# Minibinder designs against a SUKH superfamily protein

The target was a SUKH superfamily protein from Actinocrispum wychmicini.

Target sequence: MDLEPLARLRTVLASFPAGLAYEMSGLVYDPSSRAYDWAAIENSVGVGLPADYKRLMDGYGSLVVGGIFIVSPDDFLAEHERLANDLRDWFADEPEGARPIHPEPDGLLLCASTEGRDILWWDTSNPDPDRWPILWDVEFDRHTFNGTLTELLVADLTGTLDPQLTAFTVGE

Starting binder: SAKELIEKMEDFLENIENMSPKSRKRGFSVLKQELFIFLRSGPSPEDIEEVVELFKKVRKEFLKKLDEYYEKR

A model of the two together, with the target as the first chain:
């Protein structure tokens, strides 16, 4: 009986005071000019992408929500490689937590980043992209969100993210 | 309530210098979620203005400390 996740996101965004949604969500949206060629994008990236992500981008285009910068379909691979290179440098220094990074098999694939410079990765171990969990990386202390990107955004904007995710603690 | 959230934001600003980078990220994230809950609760325009202006200061200081941290890497 749950509302469709994108419909929930639209409802939640509309519940913020007018004008503040822009400042708080960082919503930069130009829906009239964006039609994504998902076959071309997926061919470029090298994997099929979650249907939830594709619907979210089709509905809002390139998007910042609550200080979360969602990976752009137009620049997906370039954005991924930039942040993946930082992650590879970190793994060279801290190999105990190393994970494969796309395009390696089962590799972490960029999903979003935050204004706090946290990184959200899809764990592509499952062959079904619609079942990829989201790993939220806080200074390489990774926490798992078992849901879609749209569900994560709704949980963030409603203050209902798992308390361990909201408290993202690596120390203290 | 606006009062409770303002007190938490003021405490964050007073203590941010002595917080680790990870504690700063955690504290900011918690304040942001509390802000979202507050904003969606139907607060008065006056309370919204006061809370949002203080949150902008919180965000500005957080981002400043974040930049300083990564410049040292």
């Amino acid at each position: 009986m749950d509302l469709e996740p994108l419909a929930r996101l639209r409802t939640v965004l509309a519940s913020f005071p007018a004008g503040l949604a822009y400042e708080m969500s960082g919503l930069v949206y130009d829906p009239s000019s964006r039609a994504y060629d998902w076959a071309a994008i997926e061919n470029s990236v090298g994997v099929g992408l979650p249907a939830d992500y594709k619907r979210l981008m089709d509905g809002y285009g390139s998007l910042v929500v609550g200080g979360i910068f969602i990976v752009s379909p137009d620049d997906f691979l370039a954005e991924h490689e930039r942040l993946a290179n930082d992650l590879r440098d970190w793994f060279a220094d801290e190999p105990e937590g190393a994970r494969p990074i796309h395009p390696e098999p089962d590799g972490l694939l960029l999903c979003a980043s935050t204004e706090g410079r946290d990184i959200l990765w899809w764990d592509t171990s499952n062959p079904d992209p619609d079942r990829w969990p989201i790993l939220w990386d806080v200074e390489f202390d990774r926490h798992t969100f078992n849901g879609t990107l749209t569900e994560l955004l709704v949980a963030d904007l409603t203050g209902t993210l798992d308390p361990q995710l909201t408290a993202f603690t690596v120390g203290e | 309530s606006a009062k409770e959230l303002i007190e938490k934001m003021e405490d964050f600003l007073e203590n941010i210098e002595n917080m680790s980078p990870k504690s700063r990220k955690r504290g900011f994230s918690v304040l942001k979620q509390e802000l979202f809950i507050f904003l969606r609760s139907g607060p008065s325009p006056e309370d919204i203005e006061e809370v949002v202006e203080l949150f902008k200061k919180v965000r500005k200081e957080f981002l400043k400390k974040l930049d300083e941290y990564y410049e040292k890497r």

Every structure and binding outcome described here was predicted by computation, and none was measured.

## Candidate 1: K25->R/L66->F

The K25->R/L66->F variant was predicted to be less able to bind than the starting design. The binder's K25, in helix 2, had formed salt bridges with target D118 and E139 and a hydrogen bond to the G116 backbone. Arginine kept the charge but lost these links, lying against target V138 and F168 instead. In helix 3, F66 touched target G116 and R117 as leucine had, so position 25 seemed the likelier cause.

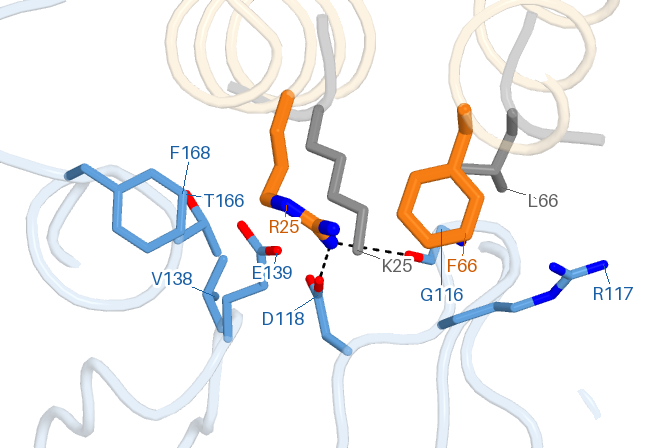
K25->R/L66->F near target G116, R117, D118 and E139, with old side chains gray, new ones orange and target residues blue. The close-ups each come from a single predicted structure, whose polar contacts are dashed; only those that persist from model to model count as bonds in the text.

## Candidate 2: K25->E/K32->P

K25->E/K32->P was predicted to weaken binding greatly. Glutamate brought a negative charge toward the target's acidic D118 and E139 and touched only F168. Proline gave up K32's salt bridge to target E115 and its hydrogen bond to the G66 backbone, and may also have distorted helix 2.

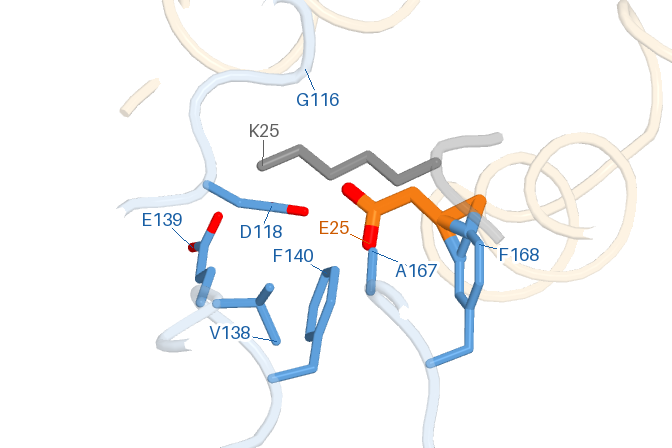
K25->E beside target D118, E139 and F168.

## Candidate 3: F36->N/R40->K

Carrying F36->N/R40->K, the binder was probably weaker than the starting design. F36, in helix 2, had rested against target F16, G66, D156 and L157. Asparagine still touched L157 and hydrogen-bonded to the D156 backbone, but that may have been poor compensation for the ring's hydrophobic contact. K40 kept arginine's contacts with target S15 and F16 while losing V12.

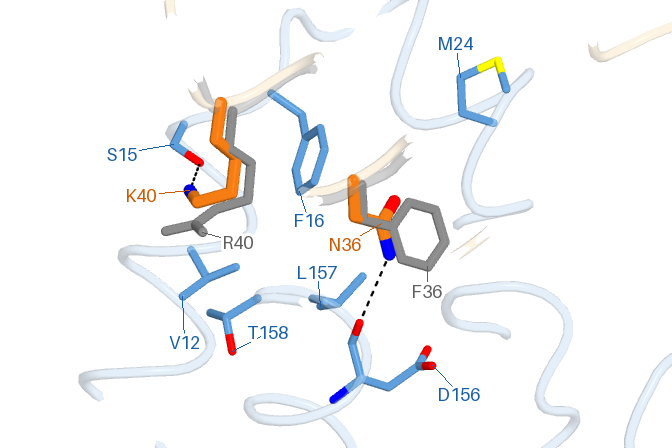
F36->N/R40->K among target V12, S15, F16, D156 and L157.

## Candidate 4: F62->L/D67->K

With F62->L/D67->K, predicted affinity fell sharply. In helix 3, F62 had lain against target G116, where the absence of a side chain can let a ring approach the backbone, and D67 had paired with target R117. Neither replacement held a steady contact, and lysine put a positive charge where one was unlikely to suit R117. The binder also shifted on the target.

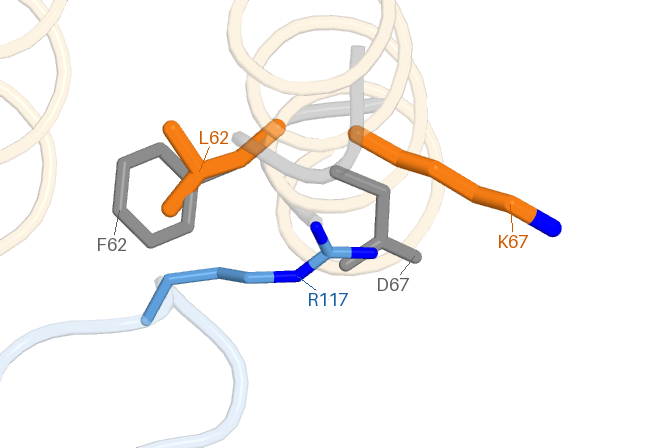
F62->L/D67->K near target R117, with the old binder laid onto the new pose.

## Candidate 5: F36->E/I48->F

F36->E/I48->F was likely a major setback. Glutamate touched target F16 and L27, but it placed a negative charge in a largely hydrophobic site, close to the like charge of D156. F48 met target P17 just as isoleucine had, which pointed to position 36 as the main problem.

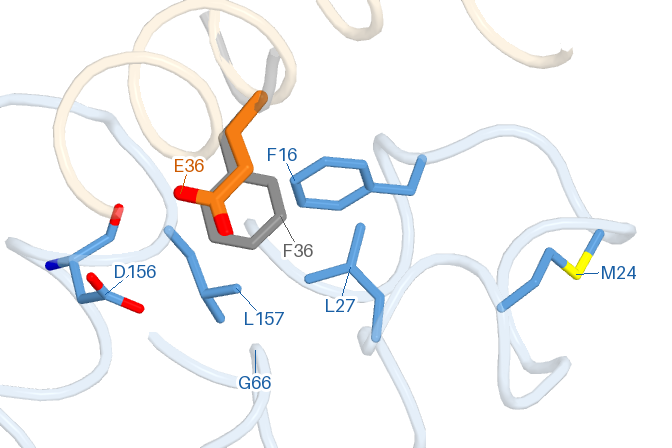
F36->E near target F16, L27, D156 and L157.

## Candidate 6: L39->E/V52->P

The L39->E/V52->P variant was predicted to be far less able to bind. The binder's L39 had covered target F16 and P17, and V52 had touched L20. The variant could not be placed reliably, so its contacts were unknown. A charge against that nonpolar surface and a proline within helix 3 were both plausible causes.

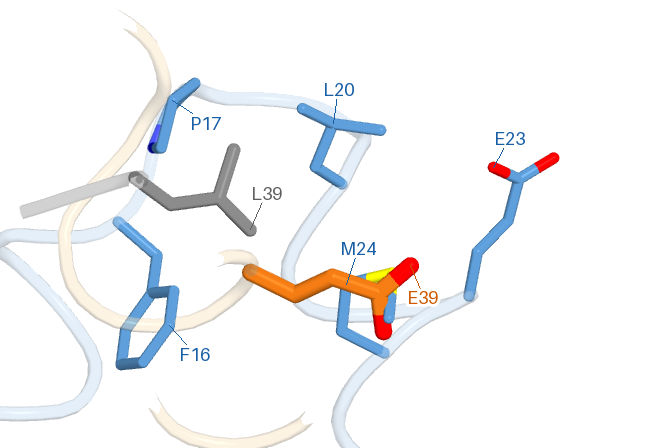
L39->E laid onto the earlier design's pose, near target F16, P17 and L20.

## Candidate 7: I37->R/R40->N

I37->R/R40->N was predicted to strengthen binding. R37 preserved isoleucine's contact with target G159 and added a hydrogen bond to its backbone. N40 left arginine's partners, target V12, S15 and F16, to hydrogen-bond with the L157 backbone and touch T158. The binder's Q33 also gained a bond to the target's D156 backbone.

Polar side chains seemed to suit the exposed backbone at this helix end and the following loop, though neither swap was tested alone. Both were carried forward in the best design so far.

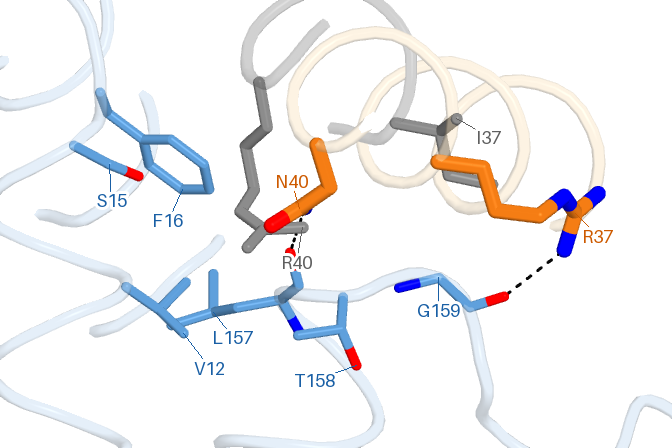
I37->R/R40->N with target S15, F16, L157, T158 and G159.

## Candidate 8: Q33->K/N40->R

Carrying Q33->K/N40->R, the binder was probably much weaker than the best design so far. Q33 had hydrogen-bonded to the target's D156 side chain and to the backbone of D156, T160 and L161. Lysine, which cannot both donate and accept hydrogen bonds as an amide does, found no stable partner. R40 returned to target S15 and F16, giving up the L157 bond, and the binder moved on the target.

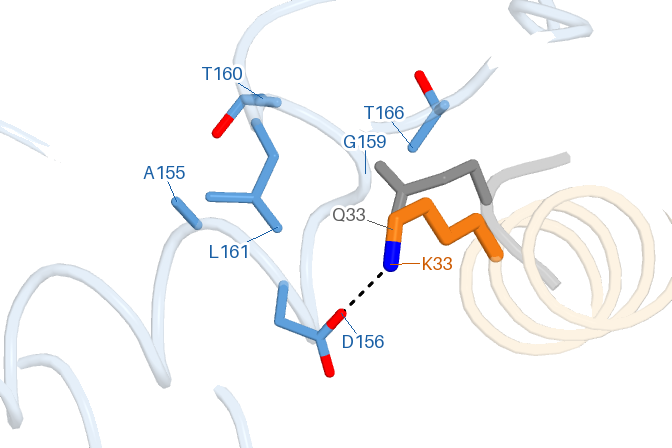
Q33->K beside target D156, G159, T160 and L161.

## Candidate 9: Q33->I/D67->F

With Q33->I/D67->F, predicted affinity slipped. Isoleucine nestled against target G159, L161 and P163 but could make none of glutamine's side-chain hydrogen bonds. F67 lost the salt bridge to target R117 and gained nothing in its place. Either loss of polar pairing could have accounted for the decline.

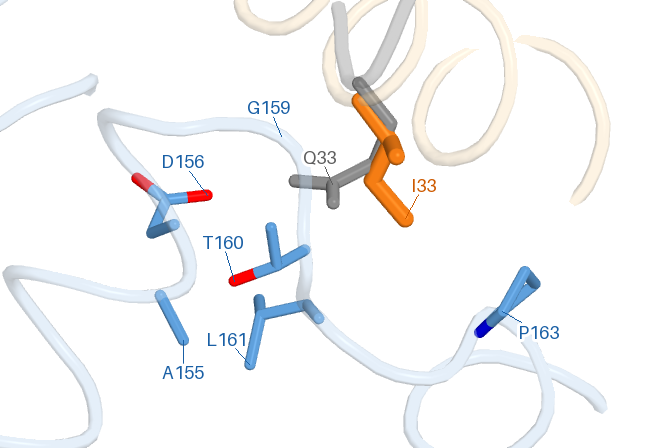
Q33->I beside target D156, G159, L161 and P163.

## Candidate 10: R26->S/Y70->A

R26->S/Y70->A was likely a setback. The binder's R26 had only grazed target A167 and F168, and serine still brushed F168. Y70, late in helix 3, had leaned on target R117 and hydrogen-bonded to E139, whereas alanine hardly reached R117. Removing the tyrosine looked like the greater cost.

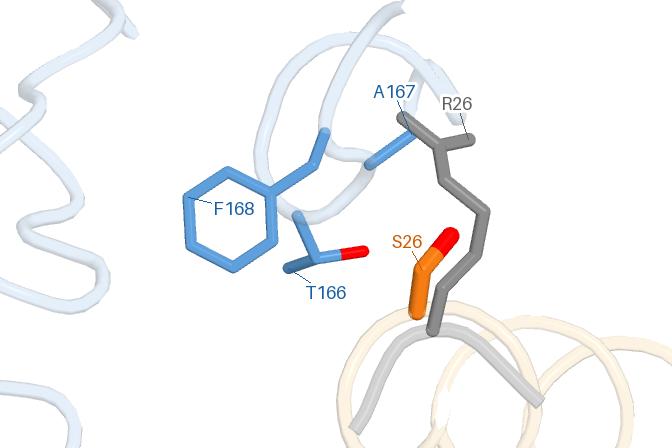
R26->S near target T166, A167 and F168.

## Candidate 11: Q33->H/V52->F

The Q33->H/V52->F variant was predicted to be less able to bind. Histidine kept a hydrogen bond to target D156 and touched G159 and L161, but lost glutamine's backbone bonds. F52 extended valine's contact with target L20 to E23 and M24, while the binder's I48 came away from P17. The broader contact apparently did not offset these losses.

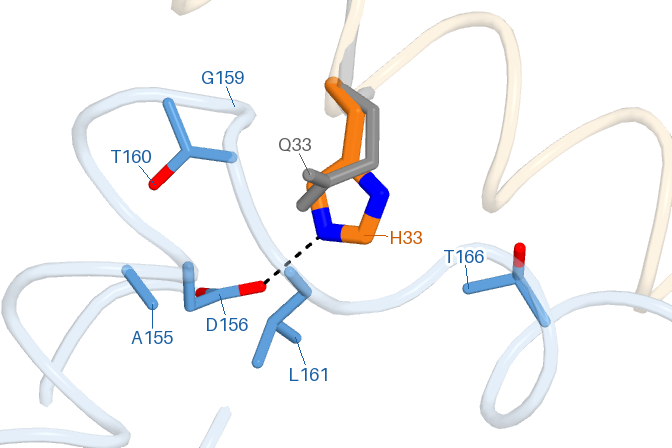
Q33->H with target D156, G159, T160 and L161.

## Candidate 12: F62->H/L66->F

F62->H/L66->F was predicted to weaken binding substantially. The smaller, more polar histidine ring did not maintain F62's contact with target G116, while F66 again matched leucine's contacts with G116 and R117. The binder also lost the salt bridges from K25 to target E139 and from K32 to target E115, suggesting that the disturbance had reached helix 2.

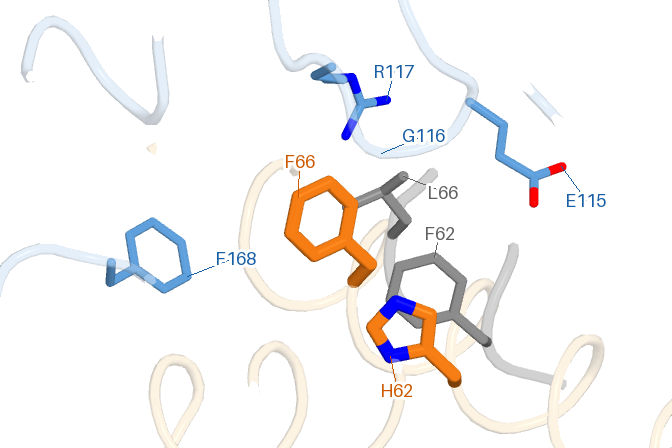
F62->H/L66->F near target E115, G116 and R117.

## Candidate 13: F62->M/R73->Y

Carrying F62->M/R73->Y, the binder was probably far weaker than the best design so far. Methionine, like leucine and histidine before it, failed to stay in touch with target G116. Tyrosine at the binder's C-terminus removed R73's salt bridge to target E139. Every F62 replacement had accompanied a large predicted drop, suggesting that the flat hydrophobic ring mattered, although each came with another swap.

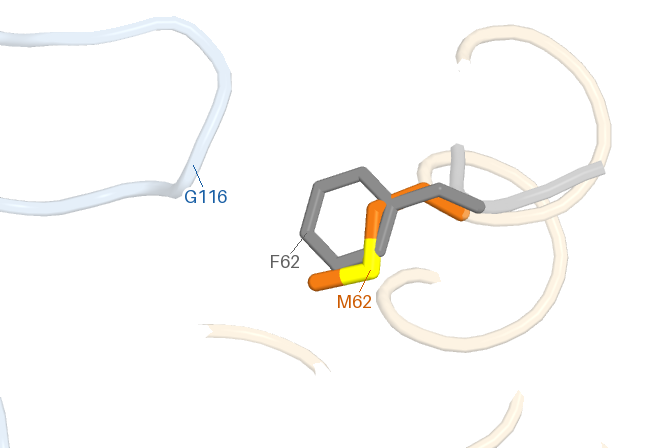
F62->M near target G116.

## Candidate 14: S29->F/L35->F

With S29->F/L35->F, predicted affinity climbed. In helix 2, S29 had offered a hydrogen bond to target T166, whereas phenylalanine spread across W136, L161 and T166. L35 had no lasting target contact in the best design so far, but F35 reached L20. The binder's K56 also regained a salt bridge with target E23 that had disappeared in candidate 7.

The rings probably covered hydrophobic surface that the smaller side chains had left open, though their contributions could not be separated. Both swaps were carried forward.

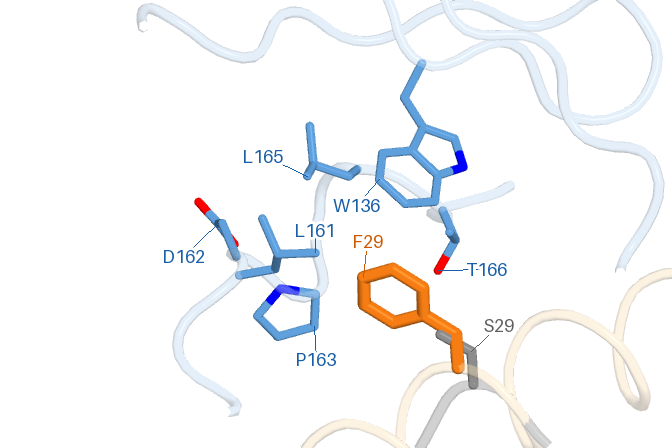
S29->F among target W136, L161 and T166.

## Candidate 15: F29->H/Y70->A

F29->H/Y70->A was likely a large setback. Histidine stayed against target W136 and touched P163 but lost L161 and T166, perhaps being too polar for this patch. A70 again dropped the hydrogen bond to target E139 and most of the contact with R117. The drop was steeper than when Y70->A accompanied R26->S, hinting at a cost from position 29, although the parent designs differed.

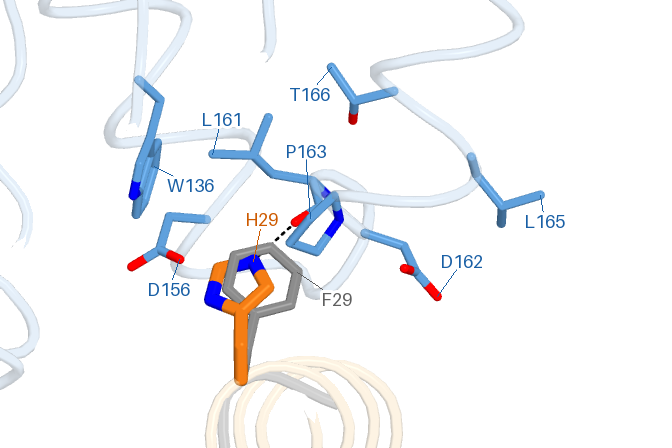
F29->H near target W136, L161, P163 and T166.

## Candidate 16: F29->L/L54->V

The F29->L/L54->V variant was predicted to be less able to bind. Leucine retained target W136 but no longer reached L161 or T166, suggesting that the site needed size as well as hydrophobicity. Binder position 54 had no steady target contact with either side chain, though an effect on the fold remained possible.

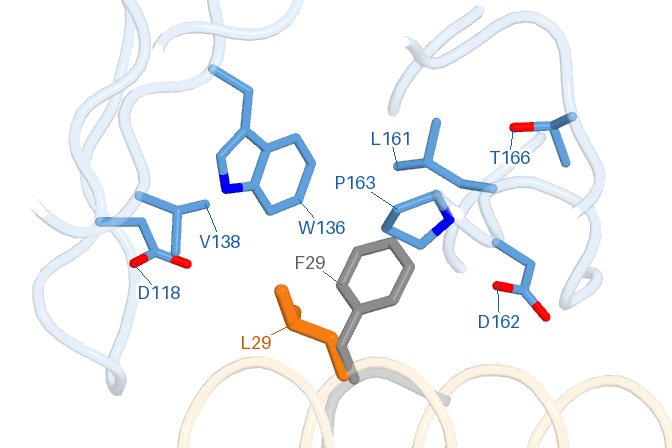
F29->L near target W136, L161 and T166.

## The resulting design

The overall best was candidate 14, carrying S29->F/L35->F/I37->R/R40->N, all in helix 2. It was predicted to bind far better than the starting design, with a confidently modelled interface.

Final binder: SAKELIEKMEDFLENIENMSPKSRKRGFFVLKQEFFRFLNSGPSPEDIEEVVELFKKVRKEFLKKLDEYYEKR

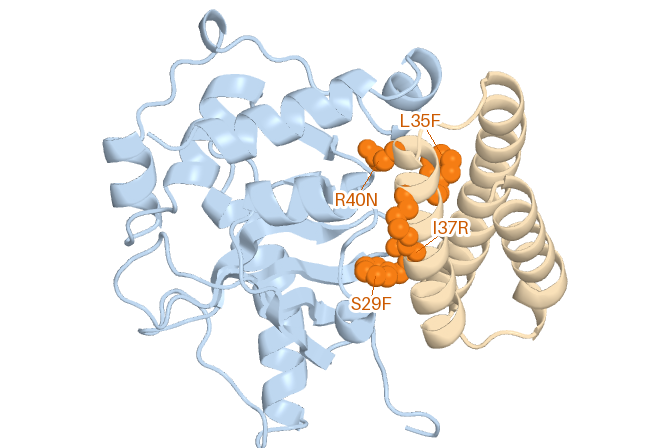
The whole final complex, with the target pale blue, the binder pale orange and side chains that differ from the start as orange spheres.

## What the target wants from a binder

The predictions favored large hydrophobic side chains along binder helix 2: F29 against target W136 and L161, F35 against L20, F36 against F16 and L157, and L39 against F16 and L20. Beside these, they favored hydrogen bonding to target residues D156 through L161, supplied by the amides of Q33 and N40 and by R37.

The target's acidic residues were best met by positive charges, with binder K25 facing D118 and E139, K32 and R59 facing E115, K56 facing E23, and R73 facing E139. The K32 bridge to E115 survived in both improved designs and vanished in most of the poorer ones, often as K32 turned to target D156. On helix 3, the predictions favored keeping the F62 ring over target G116, the acidic D67 beside R117, and Y70 between R117 and E139.

Since swaps were always paired, the lessons for single positions were inferences. With that limit, the predictions argued against acids at binder positions 25, 36 and 39, prolines within the helices, smaller or more polar replacements for F29, F36 and F62, and any exchange that sacrificed Q33's hydrogen bonds.